# Design review: a minibinder for a TonB C-terminal domain-containing protein

The target is a TonB C-terminal domain-containing protein from Hydrocarboniphaga effusa.

Target sequence: MGGRLAHATLRIAVTAALLSLTACVAYEPLAGVPKPFVESYPSGSQKRSILDLQATFAKRAPDYHELYEQALREDQNIGGEIVLALALTPDGRVADCQVIRSAMPSTQLEAWVLALTGQLEFGAVPGEGYYVFHYPLQFSKT

Starting binder: KYSVDFGNIEVSKEQAEDELKDVKEDGNFTKEDIEELFVMMLQIVSDEEKEEAKKLAKEHEDNFDGEKHFKILEELYKRQ

Modelled complex:
């Protein structure tokens, strides 16, 4: 049973910790700045535990590690923060995810992170519309 | 070596207010509900008050008292 992981974010994620995608709006420096993600996916009536949302990411932490490991094999200088925006449907599937800020824009790592994140399942809750949140990931060499 | 660190989901003052209302209306002040509120409050408090919030989170881990901690969190929110 997936209970709330007390302080999971405070103890699993140490600090702050960045993309582009085919299914999501790129937050990339082009001639213009794209509209904010929240305008495309207005929040509805879903209620979700932040601790549960963060636990869902934590369950896939080995997969995110593998993506970073692969990226480092191709470019040993890659790293930094990627901030994701997600929109969830009430059944807990990812309707869309985008990078809203990235230290490594237009990288393959960014694309892989979006693809992986789009596959997450957060579980069903009552309510309608979208649940929108922002989540920073930090990719660091230690 | 390398790491992937997950940060904290961004929380607005409106989200924190809504959660405070929900917990108050429920009235059970469970450990899980108070933990959720701590996570939210640590992200919206001023830098000046962050040490107070951290002390409350530590006290919550060591000596849980749901109604007491809820009242302290509610007061902290009102100061923001």
């Amino acid at each position: 049973m997936g209970g709330r992981l007390a302080h999971a974010t405070l103890r699993i994620a140490v600090t702050a910790a960045l993309l582009s995608l085919t299914a999501c709006v790129a937050y990339e420096p082009l001639a213009g700045v794209p509209k904010p993600f929240v305008e495309s996916y207005p929040s509805g009536s879903q209620k979700r535990s932040i601790l549960d949302l963060q636990a869902t990411f934590a369950k896939r932490a080995p997969d995110y590690h593998e993506l970073y490991e692969q990226a480092l094999r191709e470019d040993q200088n890659i790293g930094g923060e990627i901030v994701l925006a997600l929109a969830l449907t009430p059944d807990g599937r990812v309707a869309d995810c985008q990078v809203i800020r990235s230290a490594m824009p237009s990288t393959q790592l960014e694309a892989w992170v979006l693809a992986l994140t789009g596959q997450l399942e957060f579980g069903a809750v009552p309510g309608e519309g979208y649940y929108v949140f922002h989540y920073p990931l930090q990719f660091s060499k230690t | 070596k390398y790491s992937v660190d997950f940060g904290n989901i961004e929380v607005s003052k409106e989200q924190a207010e809504d959660e405070l209302k929900d917990v108050k209306e429920d009235g059970n002040f469970t450990k899980e509900d108070i933990e959720e509120l701590f996570v939210m409050m640590l992200q919206i408090v001023s830098d000046e008050e962050k040490e107070e919030a951290k002390k409350l989170a530590k006290e919550h881990e060591d000596n849980f008292d749901g109604e007491k901690h809820f009242k302290i969190l509610e007061e902290l929110y009102k100061r923001q």

Every structure here, and every gain, loss or tie in binding, is computed rather than measured.

## Y2F and V4T

The Y2F and V4T candidate is predicted to associate far less readily than the parent sequence (the best design so far), which stays. In the binder's first strand, Y2 lies against target Y68, E69 and L72 and hydrogen-bonds to E69, while V4 nestles among target Y64, H65, Y68 and F139. The candidate cannot be placed reliably. A lost hydroxyl at position 2 or a polar group in a largely aromatic pocket at position 4 could be responsible.

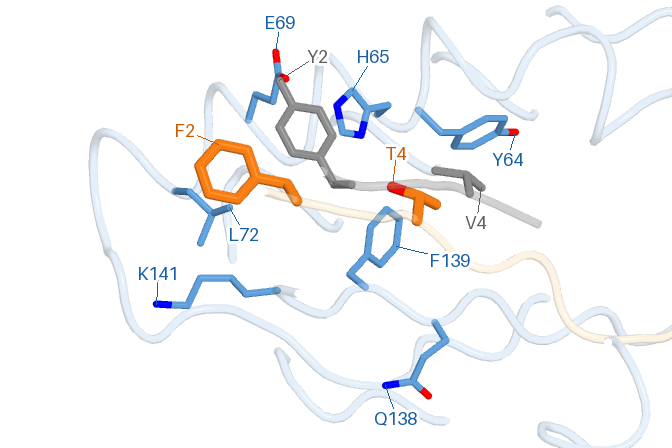
Y2F and V4T near target Y64, H65, E69, L72 and F139, with old side chains gray, new ones orange and target residues blue. Throughout, dashed lines are the polar contacts of just the one model drawn; the discussion ignores those that don't recur across predictions.

## D18N

D18N is expected to leave affinity intact, and is not kept. This position in the binder's first helix makes no lasting target contact with or without its charge.

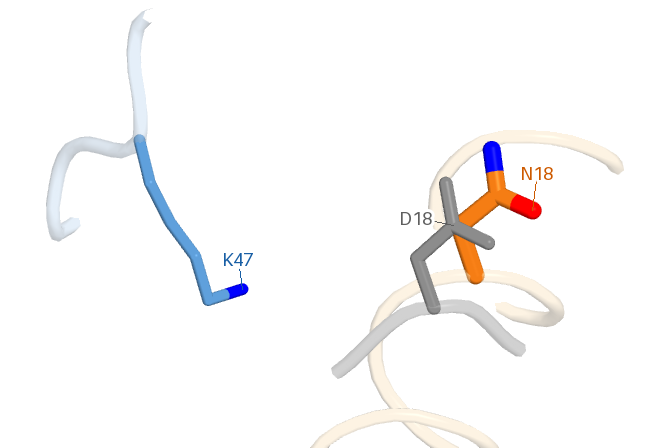
D18N, shown with target K47.

## S3A and E35Q

With S3A and E35Q, the candidate is predicted to bind about as well as the parent sequence, which stays. Binder position 3 pairs with target S140 through backbone atoms, which alanine also supplies. Position 35, in the second helix, only grazes target L51 as either residue.

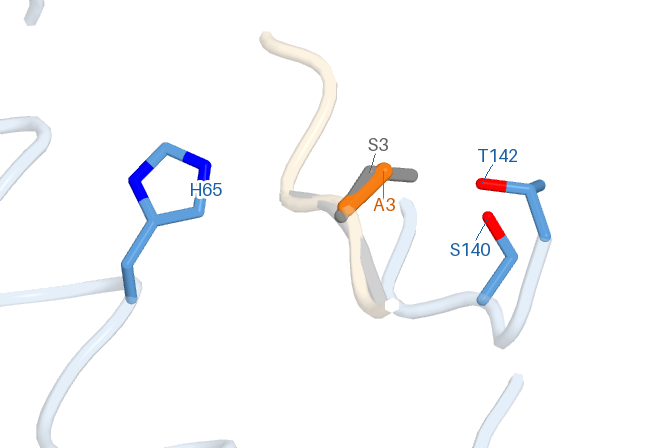
S3A with target H65, S140 and T142.

## E35Y and E61Q

The model says E35Y with E61Q weakens the interface, so neither is kept. Binder Y35 rests against target L51, and Q61, in the third helix, newly brushes target T15 and L19. The binder shifts: its V39 moves from target L51 to I50, and its E36 trades a hydrogen bond to the L51 backbone for side-chain contact. Either edit could cause this.

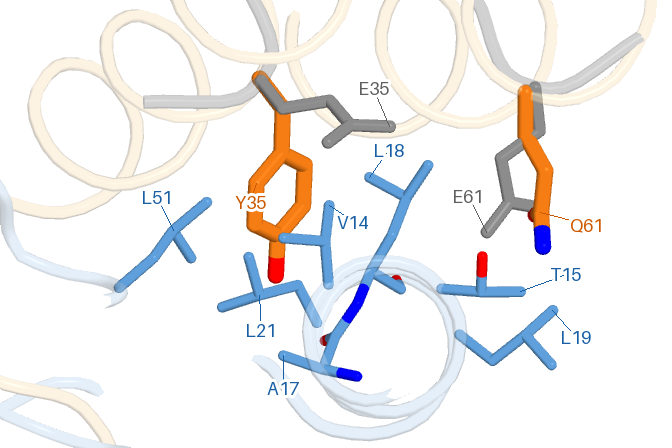
E35Y and E61Q with target T15, L19 and L51, the old binder laid onto the new pose.

## E32R

Were the binder to take on E32R, predicted binding would improve, and this candidate becomes the parent sequence. E32, in the second helix, has no stable target contact. Arginine forms a salt bridge with target D52, hydrogen-bonds to S49 and lies along L51. A long, positive side chain near that aspartate apparently outweighs binder V39 losing touch with target L51.

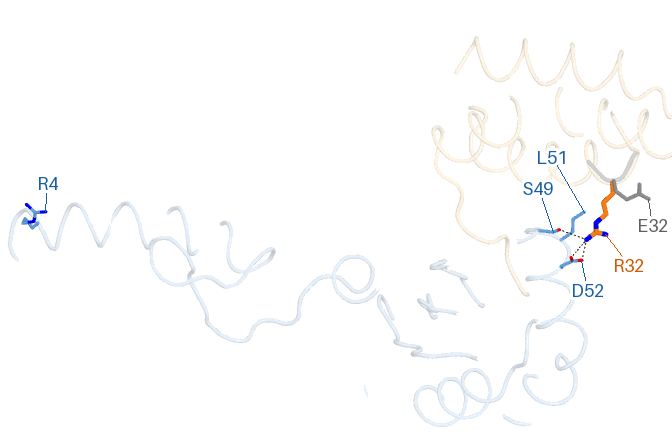
E32R with target S49, L51 and D52.

## F6M

The F6M candidate is predicted to associate less readily than the parent sequence, and is dropped. F6, in the binder's strand, sits among target F57, A61, Y64, Y135 and L137. Methionine keeps all but Y135. Binder N8 gains a hydrogen bond to target Q54, while binder E36 loses one to the target L51 backbone. A flat, rigid ring probably fills this aromatic pocket better than a flexible chain.

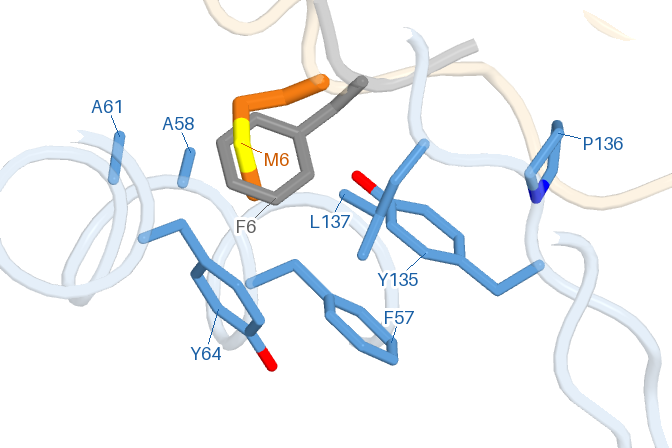
F6M with target F57, A61, Y64, Y135 and L137.

## I9Y

I9Y is expected to lower affinity sharply, and is set aside. I9, in the loop after the binder's strand, tucks among target I50, L53, Q54, F133 and Y135, and its backbone hydrogen-bonds to Q54. With tyrosine no dependable arrangement emerges, which suggests the ring is too large for the pocket.

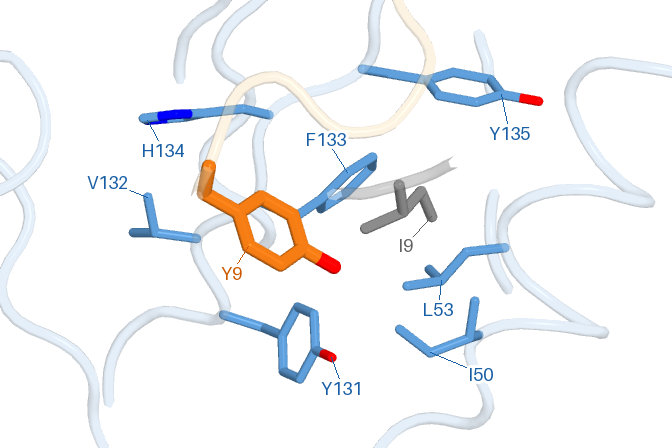
I9Y with target I50, L53, F133 and Y135, the variant laid onto the earlier pose.

## I9P

Against the parent sequence, the I9P candidate is predicted to be the stronger binder, and replaces it. Proline retains target I50, L53, F133 and Y135 but gives up Q54, which now hydrogen-bonds to the backbone of binder F6. Binder V39 also reaches target I50. There are losses too: binder F6 leaves target Y135, and binder G7 and E36 lose hydrogen bonds to the backbones of target P136 and L51, respectively. The contacts alone do not explain the gain; compact proline may fit the pocket while stiffening the loop.

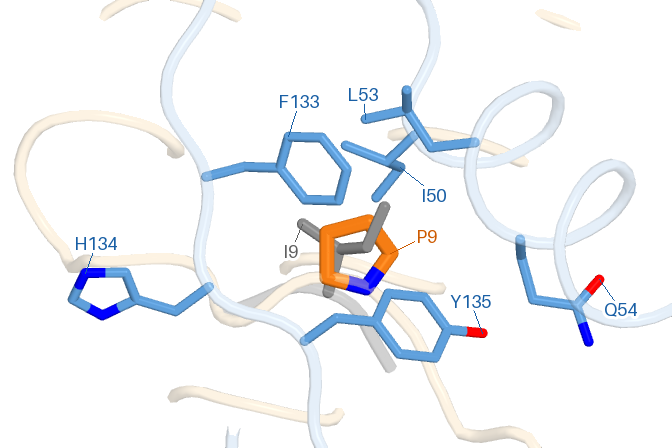
I9P with target I50, L53, Q54, F133 and Y135.

## E35L

In the model, E35L leaves the interface about as strong, and is not adopted. Binder E35 by now rests on target L51, and leucine adds target L10 and V14. The extra hydrophobic contact brings no evident benefit.

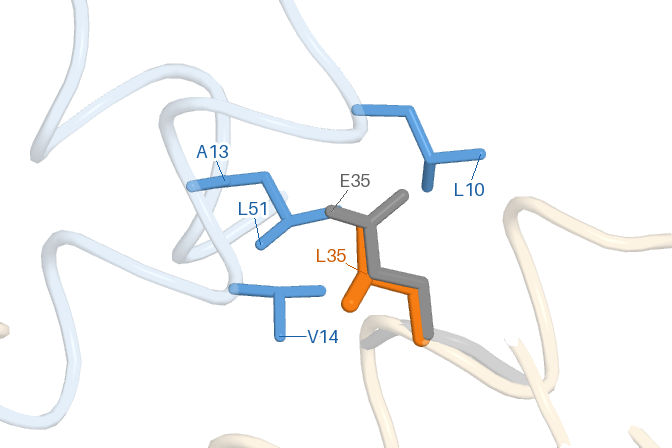
E35L with target L10, V14 and L51, the old binder laid onto the new pose.

## E36D

Making the E36D edit would cost predicted binding, so the parent sequence stays. From the second helix, binder E36 hydrogen-bonds to target S49 and the I50 backbone, and lies across S49, I50 and L51. Aspartate keeps those bonds and adds one to the L51 backbone, but no longer lies against I50 or L51. Binder R32 loses its bond to target S49, though binder Y2 regains one to target E69. With charge unchanged, glutamate's extra length seems to matter.

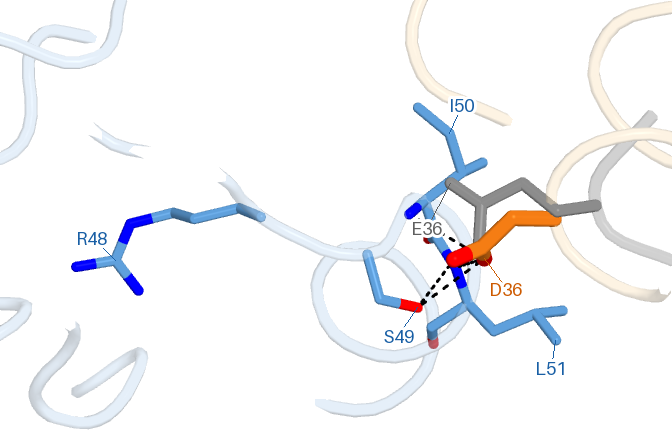
E36D with target S49, I50 and L51.

## R32A and E35I

The R32A and E35I candidate is predicted to associate less readily than the parent sequence, and is not kept. Binder A32 loses arginine's hold on target S49, L51 and D52, while I35 touches L51 as glutamate does. Given the earlier E32R result, losing arginine is the likelier cause, though E35I is not tested alone.

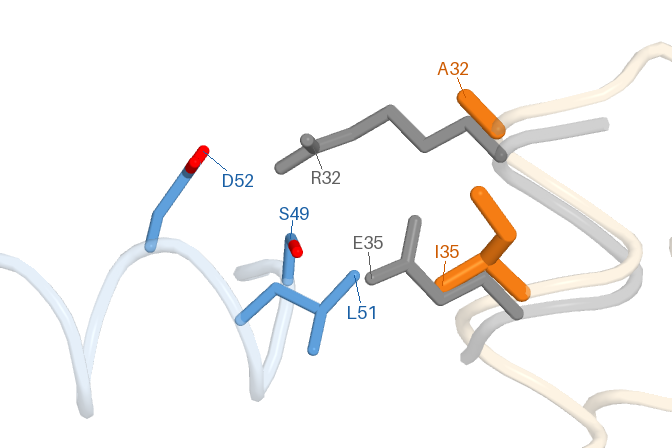
R32A and E35I with target S49, L51 and D52.

## P9W and D47Q

P9W with D47Q is expected to reduce affinity greatly, and both are dropped. No reliable complex is found. Binder D47, in the third helix, has no persistent target contact, whereas P9 occupies the pocket at target I50, L53, F133 and Y135. Crowding by tryptophan would agree with the tyrosine result, but D47Q may contribute.

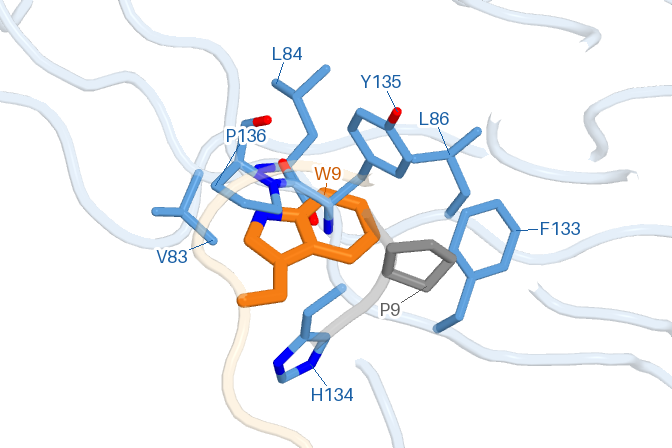
P9W with target F133, H134, Y135 and P136, the variant laid onto the earlier pose.

## V4I and N8P

With V4I and N8P, the candidate is predicted to bind more strongly than the parent sequence, and takes its place. Binder I4 meets the same target Y64, H65, Y68 and F139 as valine, with an extra carbon. In the loop, binder N8 rests on target Q54, whereas P8 only skims Q54, Y135 and P136. Binder Y2 gains hydrogen bonds to target H65 and E69, and binder F6 loses target F57. A fuller pocket, a stiffer loop or both could explain the gain.

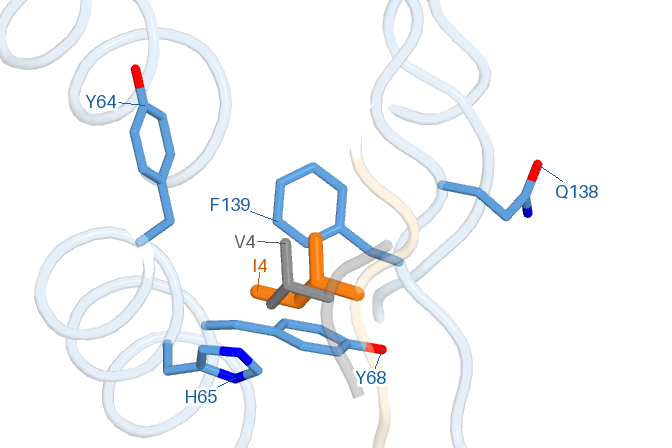
V4I with target Y64, H65, Y68 and F139.

## Y2F

The model says Y2F preserves the interface's strength, and the parent sequence stays. Binder F2 loses the hydrogen bonds to target H65 and E69 but still lies against H65, Y68, E69 and L72, while binder F6 gains contact with target H65. The ring appears to matter more than the hydroxyl. That points to V4T in the first candidate, although the surrounding sequence differs.

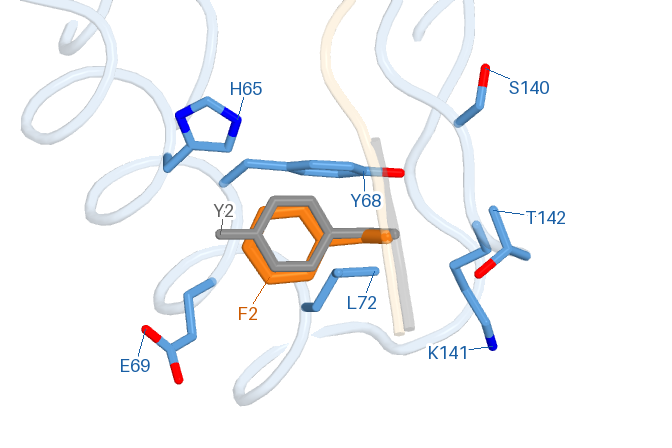
Y2F with target H65, Y68, E69 and L72.

## K1F and F6N

Taking on K1F and F6N would bring a large predicted loss of binding, so neither is carried forward. Binder position 1 keeps a backbone hydrogen bond to target T142. Binder N6, however, abandons target Q54, A61, Y64, Y135 and L137, and only brushes P136. The binder shifts, its Y2 losing target L72 and a bond to the H65 backbone, and its G7 losing a restored bond to target P136. Vacating the hydrophobic pocket is the likely cause, though K1F is not tested separately.

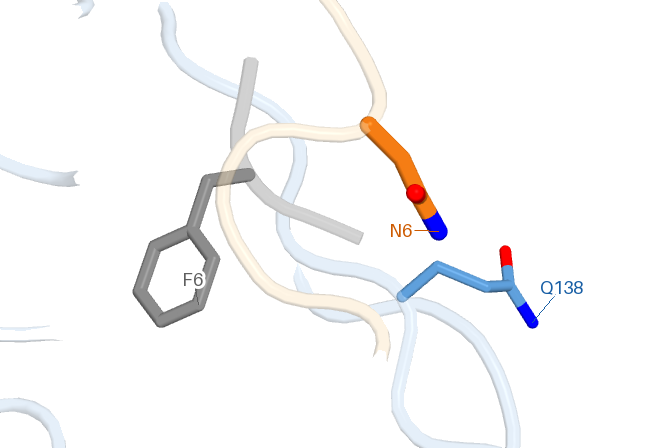
F6N with target Q138, the old binder laid onto the new pose.

## Y2F and D22E

The Y2F and D22E candidate is predicted to associate about as readily as the parent sequence, which stays. Binder F2 again keeps its ring contacts without the hydroxyl's bonds, and adds a backbone hydrogen bond to target T142. In the first helix, binder E22 retains aspartate's salt bridge to target K47, so either acid seems to serve.

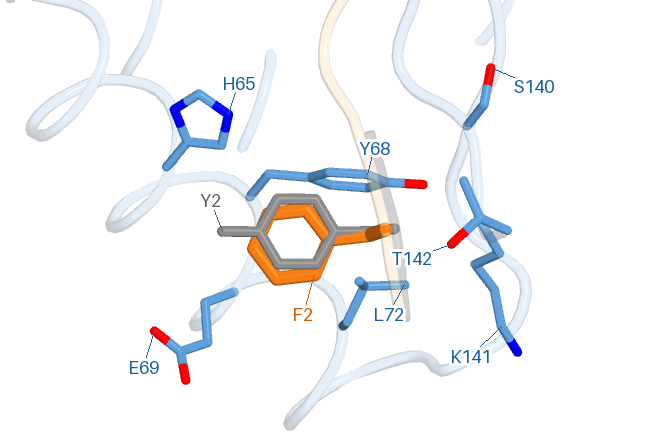
Y2F with target H65, Y68, E69, L72 and T142.

## The final design

The best design carries V4I, N8P, I9P and E32R. It is predicted to bind far better than the starting binder, with a confidently modelled interface.

Final binder: KYSIDFGPPEVSKEQAEDELKDVKEDGNFTKRDIEELFVMMLQIVSDEEKEEAKKLAKEHEDNFDGEKHFKILEELYKRQ

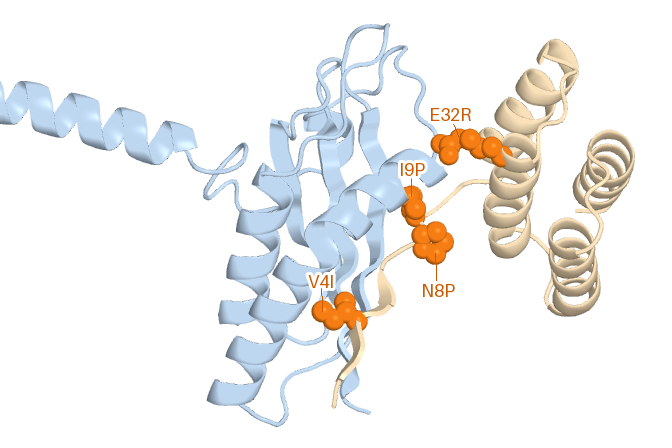
The final complex, target pale blue and binder pale orange, with side chains that differ from the start as orange spheres.

## What this target wants

The predictions favor a binder strand and adjoining loop that pair with the target backbone from H134 to T142 and present hydrophobic side chains. Binder position 2 suits tyrosine or phenylalanine against target Y68 and L72. Position 4 suits valine or isoleucine near target F139, and position 6 phenylalanine beside target Y64 and L137. Position 9 favors compact proline against target I50 and F133. Isoleucine at 4 and proline at 8 are supported only as a pair.

On the binder's helices, the predictions favor arginine at 32 facing target D52, and glutamate at 36 across target S49 to L51. An acid at 22 pairs with target K47, while binder V39 and M40 cover target I50.

They disfavor large aromatics at binder position 9, methionine at 6 and aspartate at 36. Threonine at 4, asparagine at 6 and alanine at 32 are suspect, though each appears only alongside another edit. No candidate with a more hydrophobic position 35 improves predicted binding.